The target is an Fe-containing alcohol dehydrogenase-like C-terminal domain-containing protein from Sphingobium.

Target sequence: MLKLHDFCNRAVLGAASVALHHKLCHTLGGTFDMPHAQTHTAVLPHAIAYNAPSVPEAMERASRALGGGDPATKLYELAVGLGAEMSLAKLGMPKDGIAKAAALAVANPYPNPRPITEEGIVQLLSRAVEGLPPITA

Starting minibinder sequence: SREERRERMIKLLRIELAALRAMVEGAMDEFREEMERLEREEGSEEVEEAKRAVERQRRIVEEWARESEEDFERELEELEQ

Backbone model:
Amino acid sequence: MLKLHDFCNRAVLGAASVALHHKLCHTLGGTFDMPHAQTHTAVLPHAIAYNAPSVPEAMERASRALGGGDPATKLYELAVGLGAEMSLAKLGMPKDGIAKAAALAVANPYPNPRPITEEGIVQLLSRAVEGLPPITA
Amino acid sequence: SREERRERMIKLLRIELAALRAMVEGAMDEFREEMERLEREEGSEEVEEAKRAVERQRRIVEEWARESEEDFERELEELEQ
Repeated sequence: MLKLHDFCNRAVLGAASVALHHKLCHTLGGTFDMPHAQTHTAVLPHAIAYNAPSVPEAMERASRALGGGDPATKLYELAVGLGAEMSLAKLGMPKDGIAKAAALAVANPYPNPRPITEEGIVQLLSRAVEGLPPITA
Repeated sequence: SREERRERMIKLLRIELAALRAMVEGAMDEFREEMERLEREEGSEEVEEAKRAVERQRRIVEEWARESEEDFERELEELEQ
């Protein structure tokens, strides 16, 4: 059991931001009928920041692809500089929907190297709703 | 203008798609390394269960990554016509 659990945790270290990002965007799009690509843009920095402490090699690869720097911060600043809407509220998410979205996003197990908690997702969405920068280490 | 915002959005989506692809590459490398590690272990039911778990997680990540890439690509096609 412990040996199998260790192998599984190591295997998902690089997967974290992809799976969490996808789950959040799918939940928001399905629950609140939000525009797909714009929602992906607004969520991406937050999903990356959530898992960054647990996936340093994946973050290094993403950093190289972005020309250096912290990937979550870099993507947020690039999106703002290019005029993207980063507020989930302005993209159609009701502010009183955070608890519902967080509960749905943690439902049904999926791989993630950092424990996904309802409280952690509420904090993530609370910042994304207002278009604030991601929480970084 | 409308066309300037369109071009900025195209640029942003391409950057985000490149970042997503880099993260997916990293994930696939880690799954490959873990499978190679397990293949060097002596056979046992525990090792075979670990191999199946790694492969299952790899398939989930690959499928969800493909879906996310398709969403970005669809929006790029619509913007680029």

All structures and binding outcomes described here were computed, not measured.

## Variant 1: A53E, F72Y

On the binder's second helix, Ala53 grazed target Cys8 and Phe72 rested against target His40. A53E with F72Y was predicted to bind more strongly than the starting design and became the current lead. Glu53 now packed against the cysteine, while Tyr72 kept the histidine contact. The longer reach at 53 may have helped, but neither mutation was tested alone.

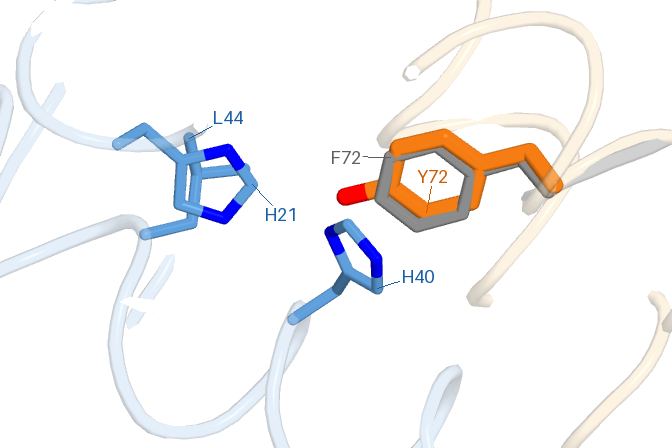
F72Y near target His21, His40 and Leu44, with the old side chain gray, the new one orange and target residues blue. Throughout, dashed lines are the polar contacts of just the one model drawn; the text goes by what most predictions agree on, which may be fewer bonds.

## Variant 2: M23L, F31L, E34A, I60M

In the current lead's first helix, Met23 touched target Ile48, Phe31 target Ala11 and Glu34 target Arg10; Ile60, on the second, had no consistent partner. This variant's predicted binding was judged far better, and all four mutations were carried forward.

The binder shifted, settling Leu23 among target Val18, Ala58 and Ala62. Leu31 retained target Ala11, Ala34 met target Phe7, and Met60 reached target Pro111. Better nonpolar packing is a plausible, shared explanation.

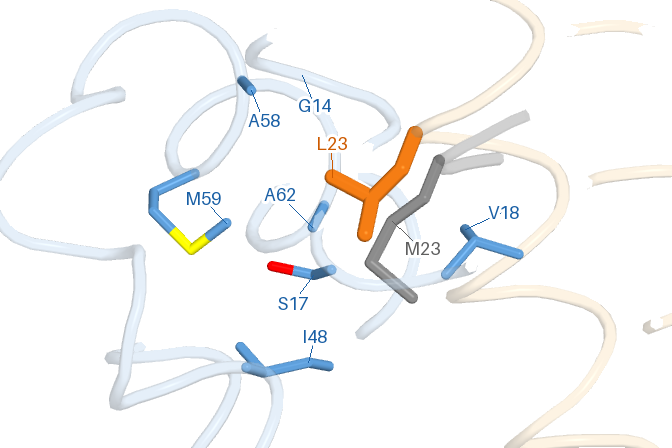
M23L with target Val18, Ile48, Ala58 and Ala62.

## Variant 3: E16L, A34N, R37L, Q57I

Binder Glu16 hydrogen-bonded to target Thr41 and packed against target Leu44. Binder Ala34 touched target Phe7, binder Gln57 lay on target Cys8 and Val12, and binder Arg37 had no regular partner. The variant was predicted to bind far more weakly than the current lead, and no reliable complex emerged. Leucine cannot replace Glu16's hydrogen bond, which makes it one suspect among four.

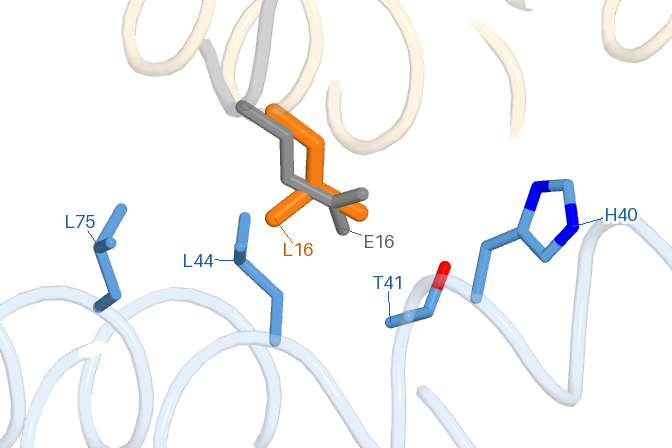
E16L with target His40, Thr41, Leu44 and Leu75.

## Variant 4: L13D, G26A, E67K, D71A

Binder Leu13 touched target Ala37, and binder Gly26 brushed target Arg61. Binder Glu67 and Asp71 faced the target's histidines, both contacting His22 and the aspartate also His40. These mutations were expected to leave the binder far less potent than the current lead. The binder could not be placed with confidence. Stripping acidic groups from beside the histidines may have cost polar interactions, as might charging a nonpolar contact at 13.

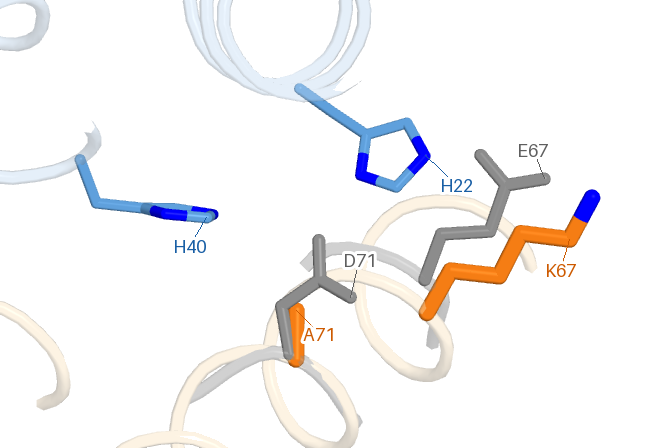
D71A and E67K, laid onto the earlier design's pose, with target His22 and His40.

## Variant 5: A22L, Y72F

Binder Ala22 sat lightly against target Arg61, Ala62 and Ala65, while binder Tyr72 packed on target His21 and His40. Predicted binding was judged far worse than the current lead's, with no dependable pose. Since the starting design had docked with Phe72, the likelier problem was leucine crowding the target helix opposite position 22.

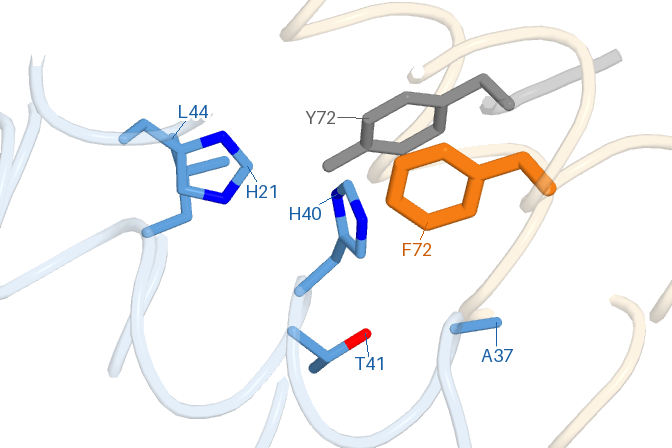
Y72F with target His21, His40 and Leu44.

## Variant 6: A18K, G26W

Both sites lay on the binder's first helix, where Ala18 had no lasting contact and Gly26 only skimmed target Arg61. The variant was predicted to bind tighter and became the current lead.

Trp26 spread across target Ala11, Gly14, Glu57, Ala58 and Arg61, and Lys18 hydrogen-bonded to the backbone of target Ala65. Small target residues leave room for a broad ring, so the indole probably covered surface that glycine had left bare. Either mutation, or both, could account for the gain.

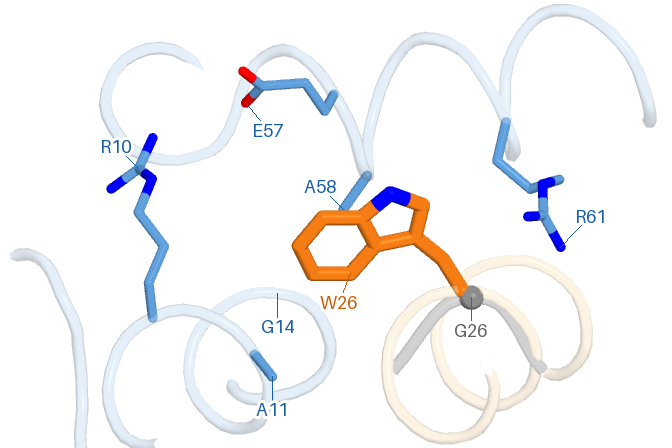
G26W with target Ala11, Gly14, Glu57, Ala58 and Arg61.

## Variant 7: E16M, Q57I

Binder Glu16 still hydrogen-bonded to target Thr41, and binder Gln57 now did so to target Asn9, besides touching Cys8 and Val12. The pair was expected to make the binder far less potent than the current lead.

Met16 packed against target Thr41, Leu44 and Leu75, but Ile57 made only glancing contact. Both hydrogen bonds disappeared and the binder shifted, suggesting that these polar groups helped hold it in register. Q57I was also present in variant 3, so position 16 cannot take the blame alone.

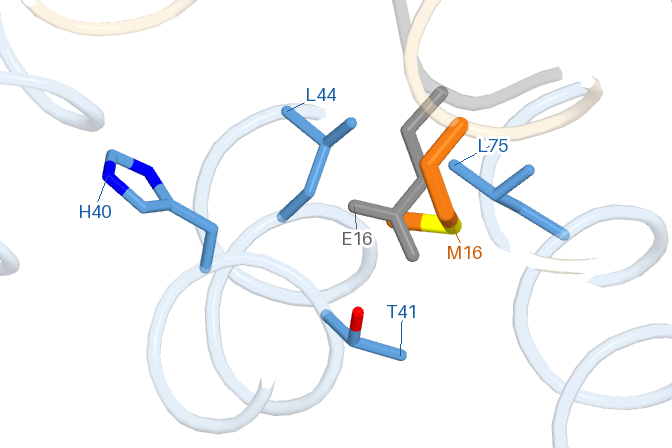
E16M with target Thr41, Leu44 and Leu75.

## Variant 8: L13W, I15H

Binder Leu13 rested on target Ala37, and binder Ile15 skirted target Leu66, Leu75 and Leu78. Modelled binding was judged far worse than the current lead's. Trp13 added a hydrogen bond to target Thr41 and His15 packed against target Leu66 and Leu78, yet binder Lys18 lost target Ala65. The rings may have pried the first helix from its seat, and histidine is a polar partner for leucines.

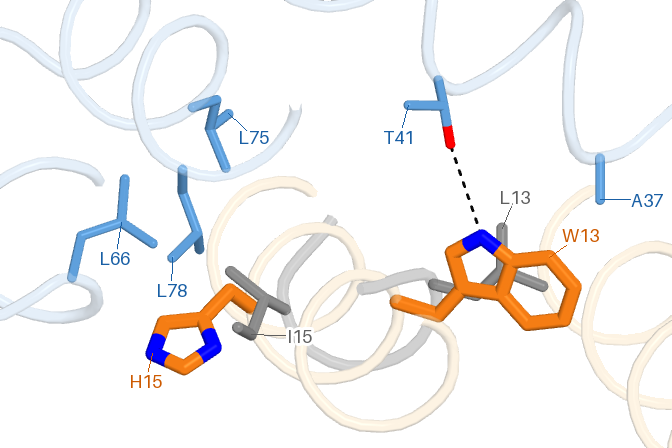
I15H and L13W with target Ala37, Thr41, Leu66 and Leu78.

## Variant 9: W26R, L38I, Q57M, V61S

Binder Trp26 covered the patch between target Ala11 and Arg61. The binder's Leu38 touched target Leu4, its Val61 target Val12, and its Gln57 target Cys8, Asn9 and Val12. The variant was predicted to bind much more weakly than the current lead.

Arg26 formed a salt bridge with target Glu57, but approached the like-charged Arg61 and gave up Ala11 and Gly14. Met57 lost the hydrogen bond, Ile38 moved to target Cys8, and Ser61 bonded to the backbone of target Ala15. The new polar contacts apparently did not repay these losses.

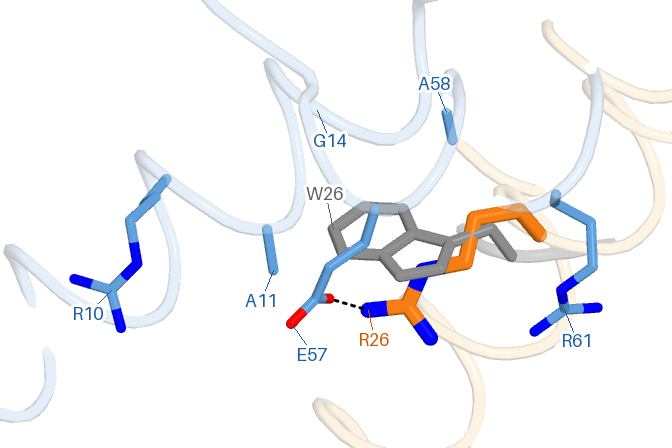
W26R with target Ala11, Gly14, Glu57 and Arg61.

## Variant 10: L23Y, Y72H

Binder Leu23 nestled among target Val18, Ala58, Met59 and Ala62, and binder Tyr72 lay against target His21 and His40. These mutations were expected to cut potency sharply relative to the current lead. No convincing complex was found. Tyrosine was probably too large and polar for the hollow around 23, though Y72H may have contributed.

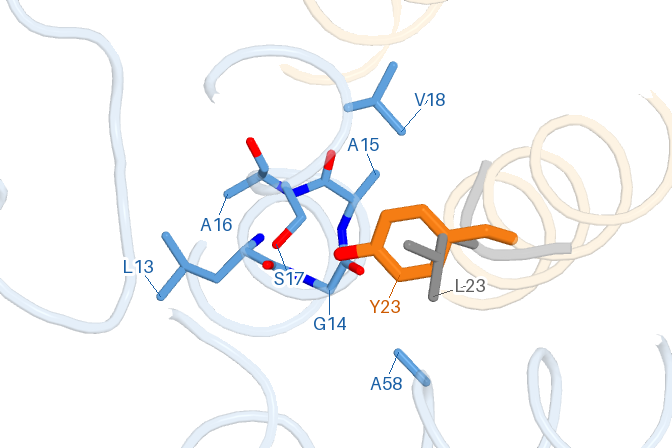
L23Y, laid onto the earlier design's pose, with target Gly14, Ser17, Val18 and Ala58.

## Variant 11: E16Q, L23I, Q57K, E78K

Binder Glu16 and Gln57 hydrogen-bonded to target Thr41 and Asn9 respectively, Leu23 filled its hollow, and Glu78 had no steady partner. Predicted binding was judged about equivalent, so the current lead stayed.

Gln16 and Lys57 preserved both hydrogen bonds, Ile23 still touched target Met59 and Ala62, and Lys78 remained unengaged. This suggests that hydrogen bonding mattered more than charge at 16 and 57.

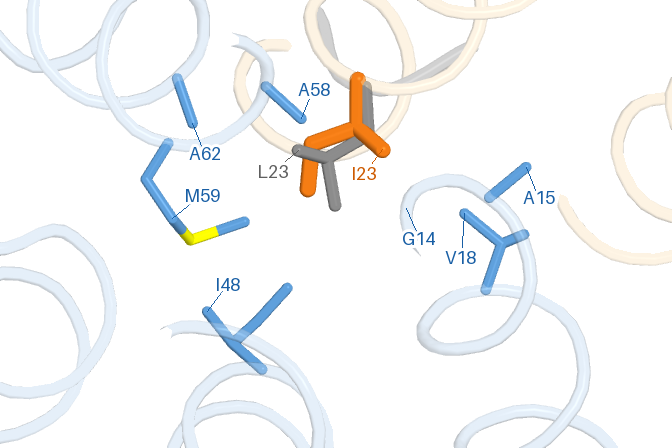
L23I with target Val18, Ala58, Met59 and Ala62.

## Variant 12: A19W, Q57L

Binder Ala19 packed against target Leu66 and Leu75, while binder Gln57 bonded to target Asn9. The variant was predicted to bind far more weakly than the current lead. Trp19 additionally reached target Ala62, but neighboring Lys18 lost target Ala65, and Leu57 kept its packing without the hydrogen bond. The indole may have acted as a wedge where alanine allowed close approach.

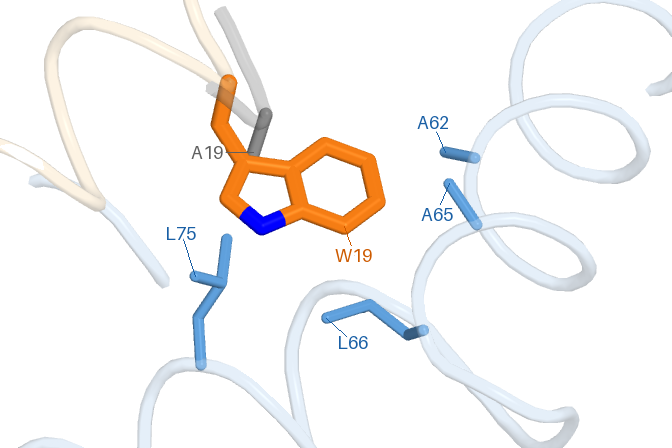
A19W with target Ala62, Ala65, Leu66 and Leu75.

## Variant 13: A19M, E46Q, E67D, Y72V

Binder Ala19 faced the same leucines. On the second helix, Glu46 grazed target Met1, Glu67 touched target His22, and Tyr72 target His21 and His40. The set was expected to make the binder far less potent than the current lead.

Met19 extended to target Leu44, Ile48 and Ala62, yet binder Leu12, Leu13 and Lys18 each lost an interaction, again consistent with overfilling. Val72 scarcely reached target His40, another possible cost. Asp67 hydrogen-bonded to target His22, and Gln46 stayed peripheral.

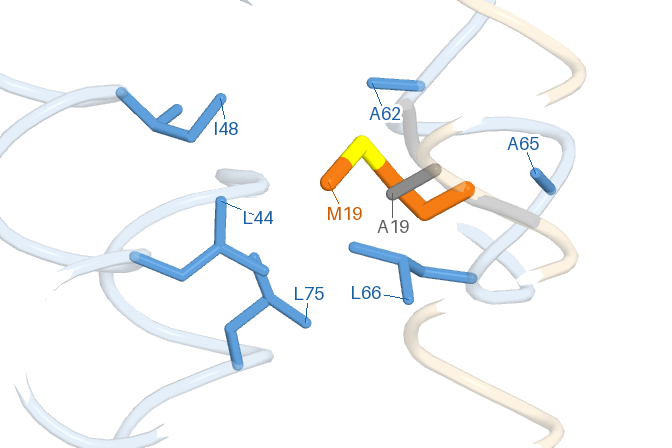
A19M with target Leu44, Ile48, Ala62, Leu66 and Leu75.

## Variant 14: R8E, L23W, E46D, E49R

Binder Arg8 hydrogen-bonded to the backbone of target Leu82, and binder Leu23 occupied the hollow by target Val18. The two glutamates contributed little contact. Computed binding was judged far worse than the current lead's, and the placement was unreliable. Glutamate cannot donate arginine's hydrogen bond, and tryptophan probably overfilled the hollow; either could have sufficed.

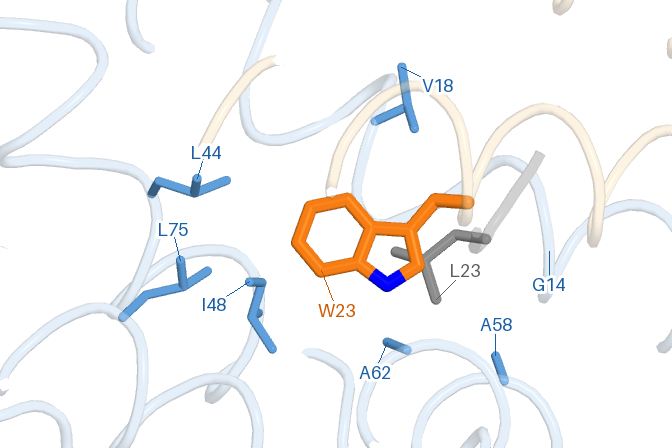
L23W with target Val18, Leu44, Ile48, Ala58 and Ala62.

## Variant 15: L20E, A34V, V47L, M60Q

The binder's Leu20 packed on target Val18 and Leu44, its Ala34 on target Phe7, and its Met60 on target Val12 and Pro111; its Val47 brushed target Leu4. The variant was predicted to bind more weakly than the current lead.

Glu20 gained hydrogen bonds to target His21 and His22, while binder Asp71 lost its bond to target His40. Val34 kept its contact, but Leu47 and Gln60 had no stable partners. Burying a carboxylate and losing methionine's packing probably outweighed the new bonds.

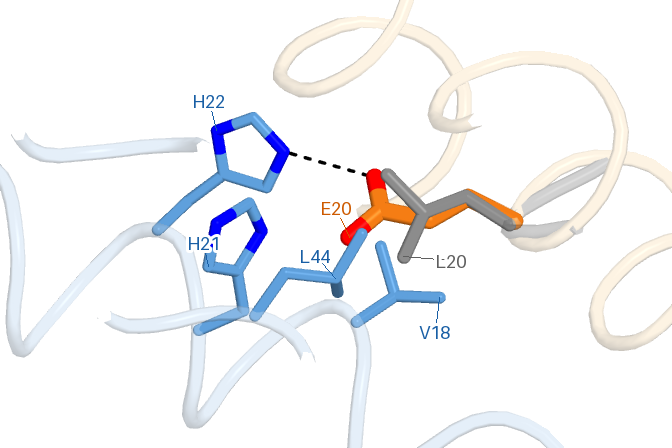
L20E with target Val18, His21, His22 and Leu44.

## Variant 16: A22F, Q57Y, V61Y, S68W

Binder Ala22 touched target Arg61 and Ala62, binder Gln57 and Val61 shared target Val12, and binder Ser68 just met target Val18. These substitutions were expected to leave the binder much less potent than the current lead. No trustworthy pose resulted, plausibly because so many aromatic rings could not fit between closely packed helices.

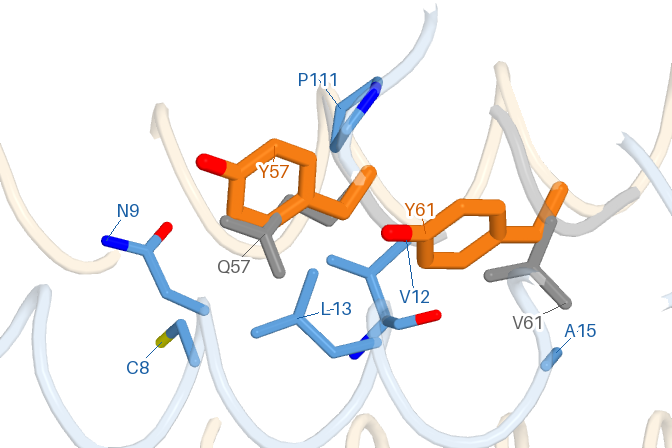
Q57Y and V61Y, laid onto the earlier design's pose, with target Cys8, Asn9, Val12 and Ala15.

## Variant 17: D29P, E46H

Binder Asp29 formed a salt bridge with target Arg61, and binder Glu46 lay just within reach of target Met1. Predicted binding was judged far worse than the current lead's. His46 packed against the methionine, but Pro29 made no sustained contact, and binder Ala22, Leu23 and Trp26 each lost a partner. Besides removing the salt bridge, proline probably distorted the first helix.

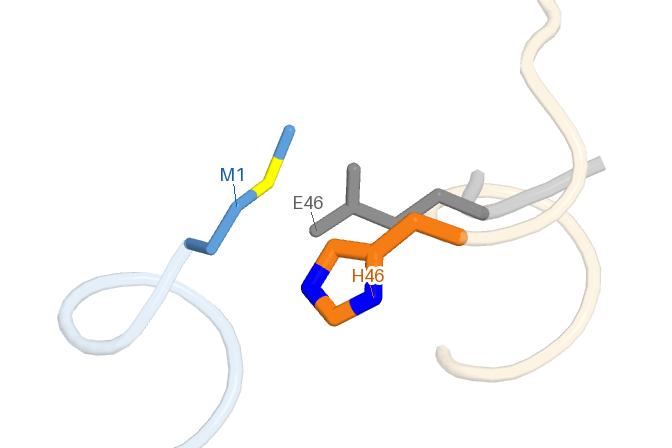
E46H with target Met1, the old binder laid onto the new pose.

## Variant 18: L12V, E75D

Binder Leu12 packed against target Thr41, Ala79 and Leu82, and binder Glu75 touched target His36 and bonded to the backbone of Ala37. The variant was predicted to bind about as tightly as the current lead and was not kept. Val12 retained the same partners, while Asp75 hydrogen-bonded to target His36 instead. Both sites seemed to accept shorter side chains of similar chemistry.

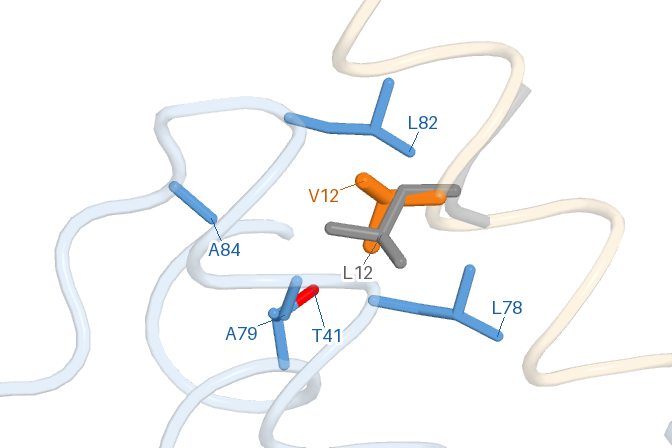
L12V with target Thr41, Ala79 and Leu82.

## Variant 19: Q57E, E67D

Binder Gln57 contacted target Cys8, Asn9 and Val12, and binder Glu67 lay against target His22. The pair was expected to leave potency roughly unchanged, and the current lead stood. Asp67 kept the histidine contact, while the new Glu57 moved to target Ala11 without the Asn9 hydrogen bond. That bond was therefore apparently dispensable, and its loss alone is unlikely to explain the earlier setbacks involving position 57.

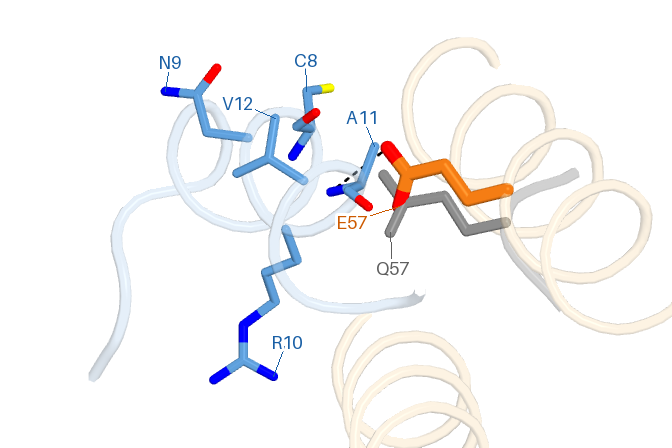
Q57E with target Cys8, Asn9, Ala11 and Val12.

## The resulting design

The best design was variant 6, carrying A18K, M23L, G26W, F31L, E34A, A53E, I60M and F72Y. It had a confidently modelled interface and was predicted to bind far better than the starting design.

Its sequence: SREERRERMIKLLRIELKALRALVEWAMDELREAMERLEREEGSEEVEEAKREVERQRRMVEEWARESEEDYERELEELEQ

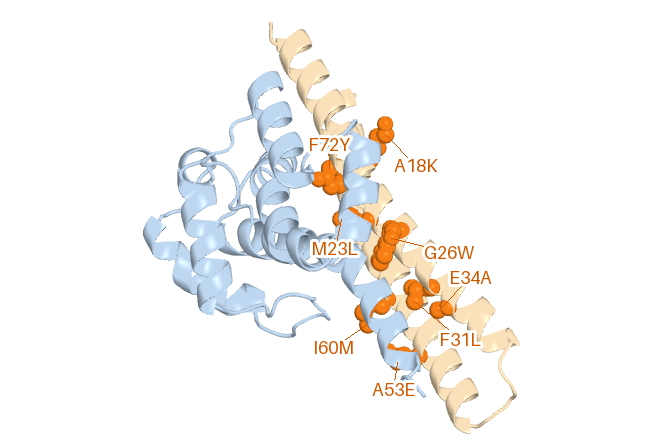
The whole final complex, with the target pale blue, the binder pale orange and side chains that differ from the start as orange spheres.

## What the target wants

Because mutations always came in groups, preferences at single positions remain inferences. Along the binder's first helix, the predictions favored aliphatic residues at 12 and 20, alanine at 19 and 22, leucine or isoleucine at 23, and tryptophan at 26 over target Ala11, Gly14 and Ala58. Polar anchors accompanied this packing: Arg8 and Lys18 to the target backbone, glutamate or glutamine at 16 to target Thr41, and Asp29 to target Arg61.

On the second helix, they favored a polar residue at 57, Met60 and Trp64 against target Val12, and acidic residues at 67, 71 and 75 with Tyr72 beside the target's histidines.

They disfavored variants with extra bulk at 19 or 22, aromatics at 23, nonpolar residues at 16 or 57, a carboxylate at 20, or proline at 29. Added size appeared useful where target surface lay uncovered, and costly where the helices already met.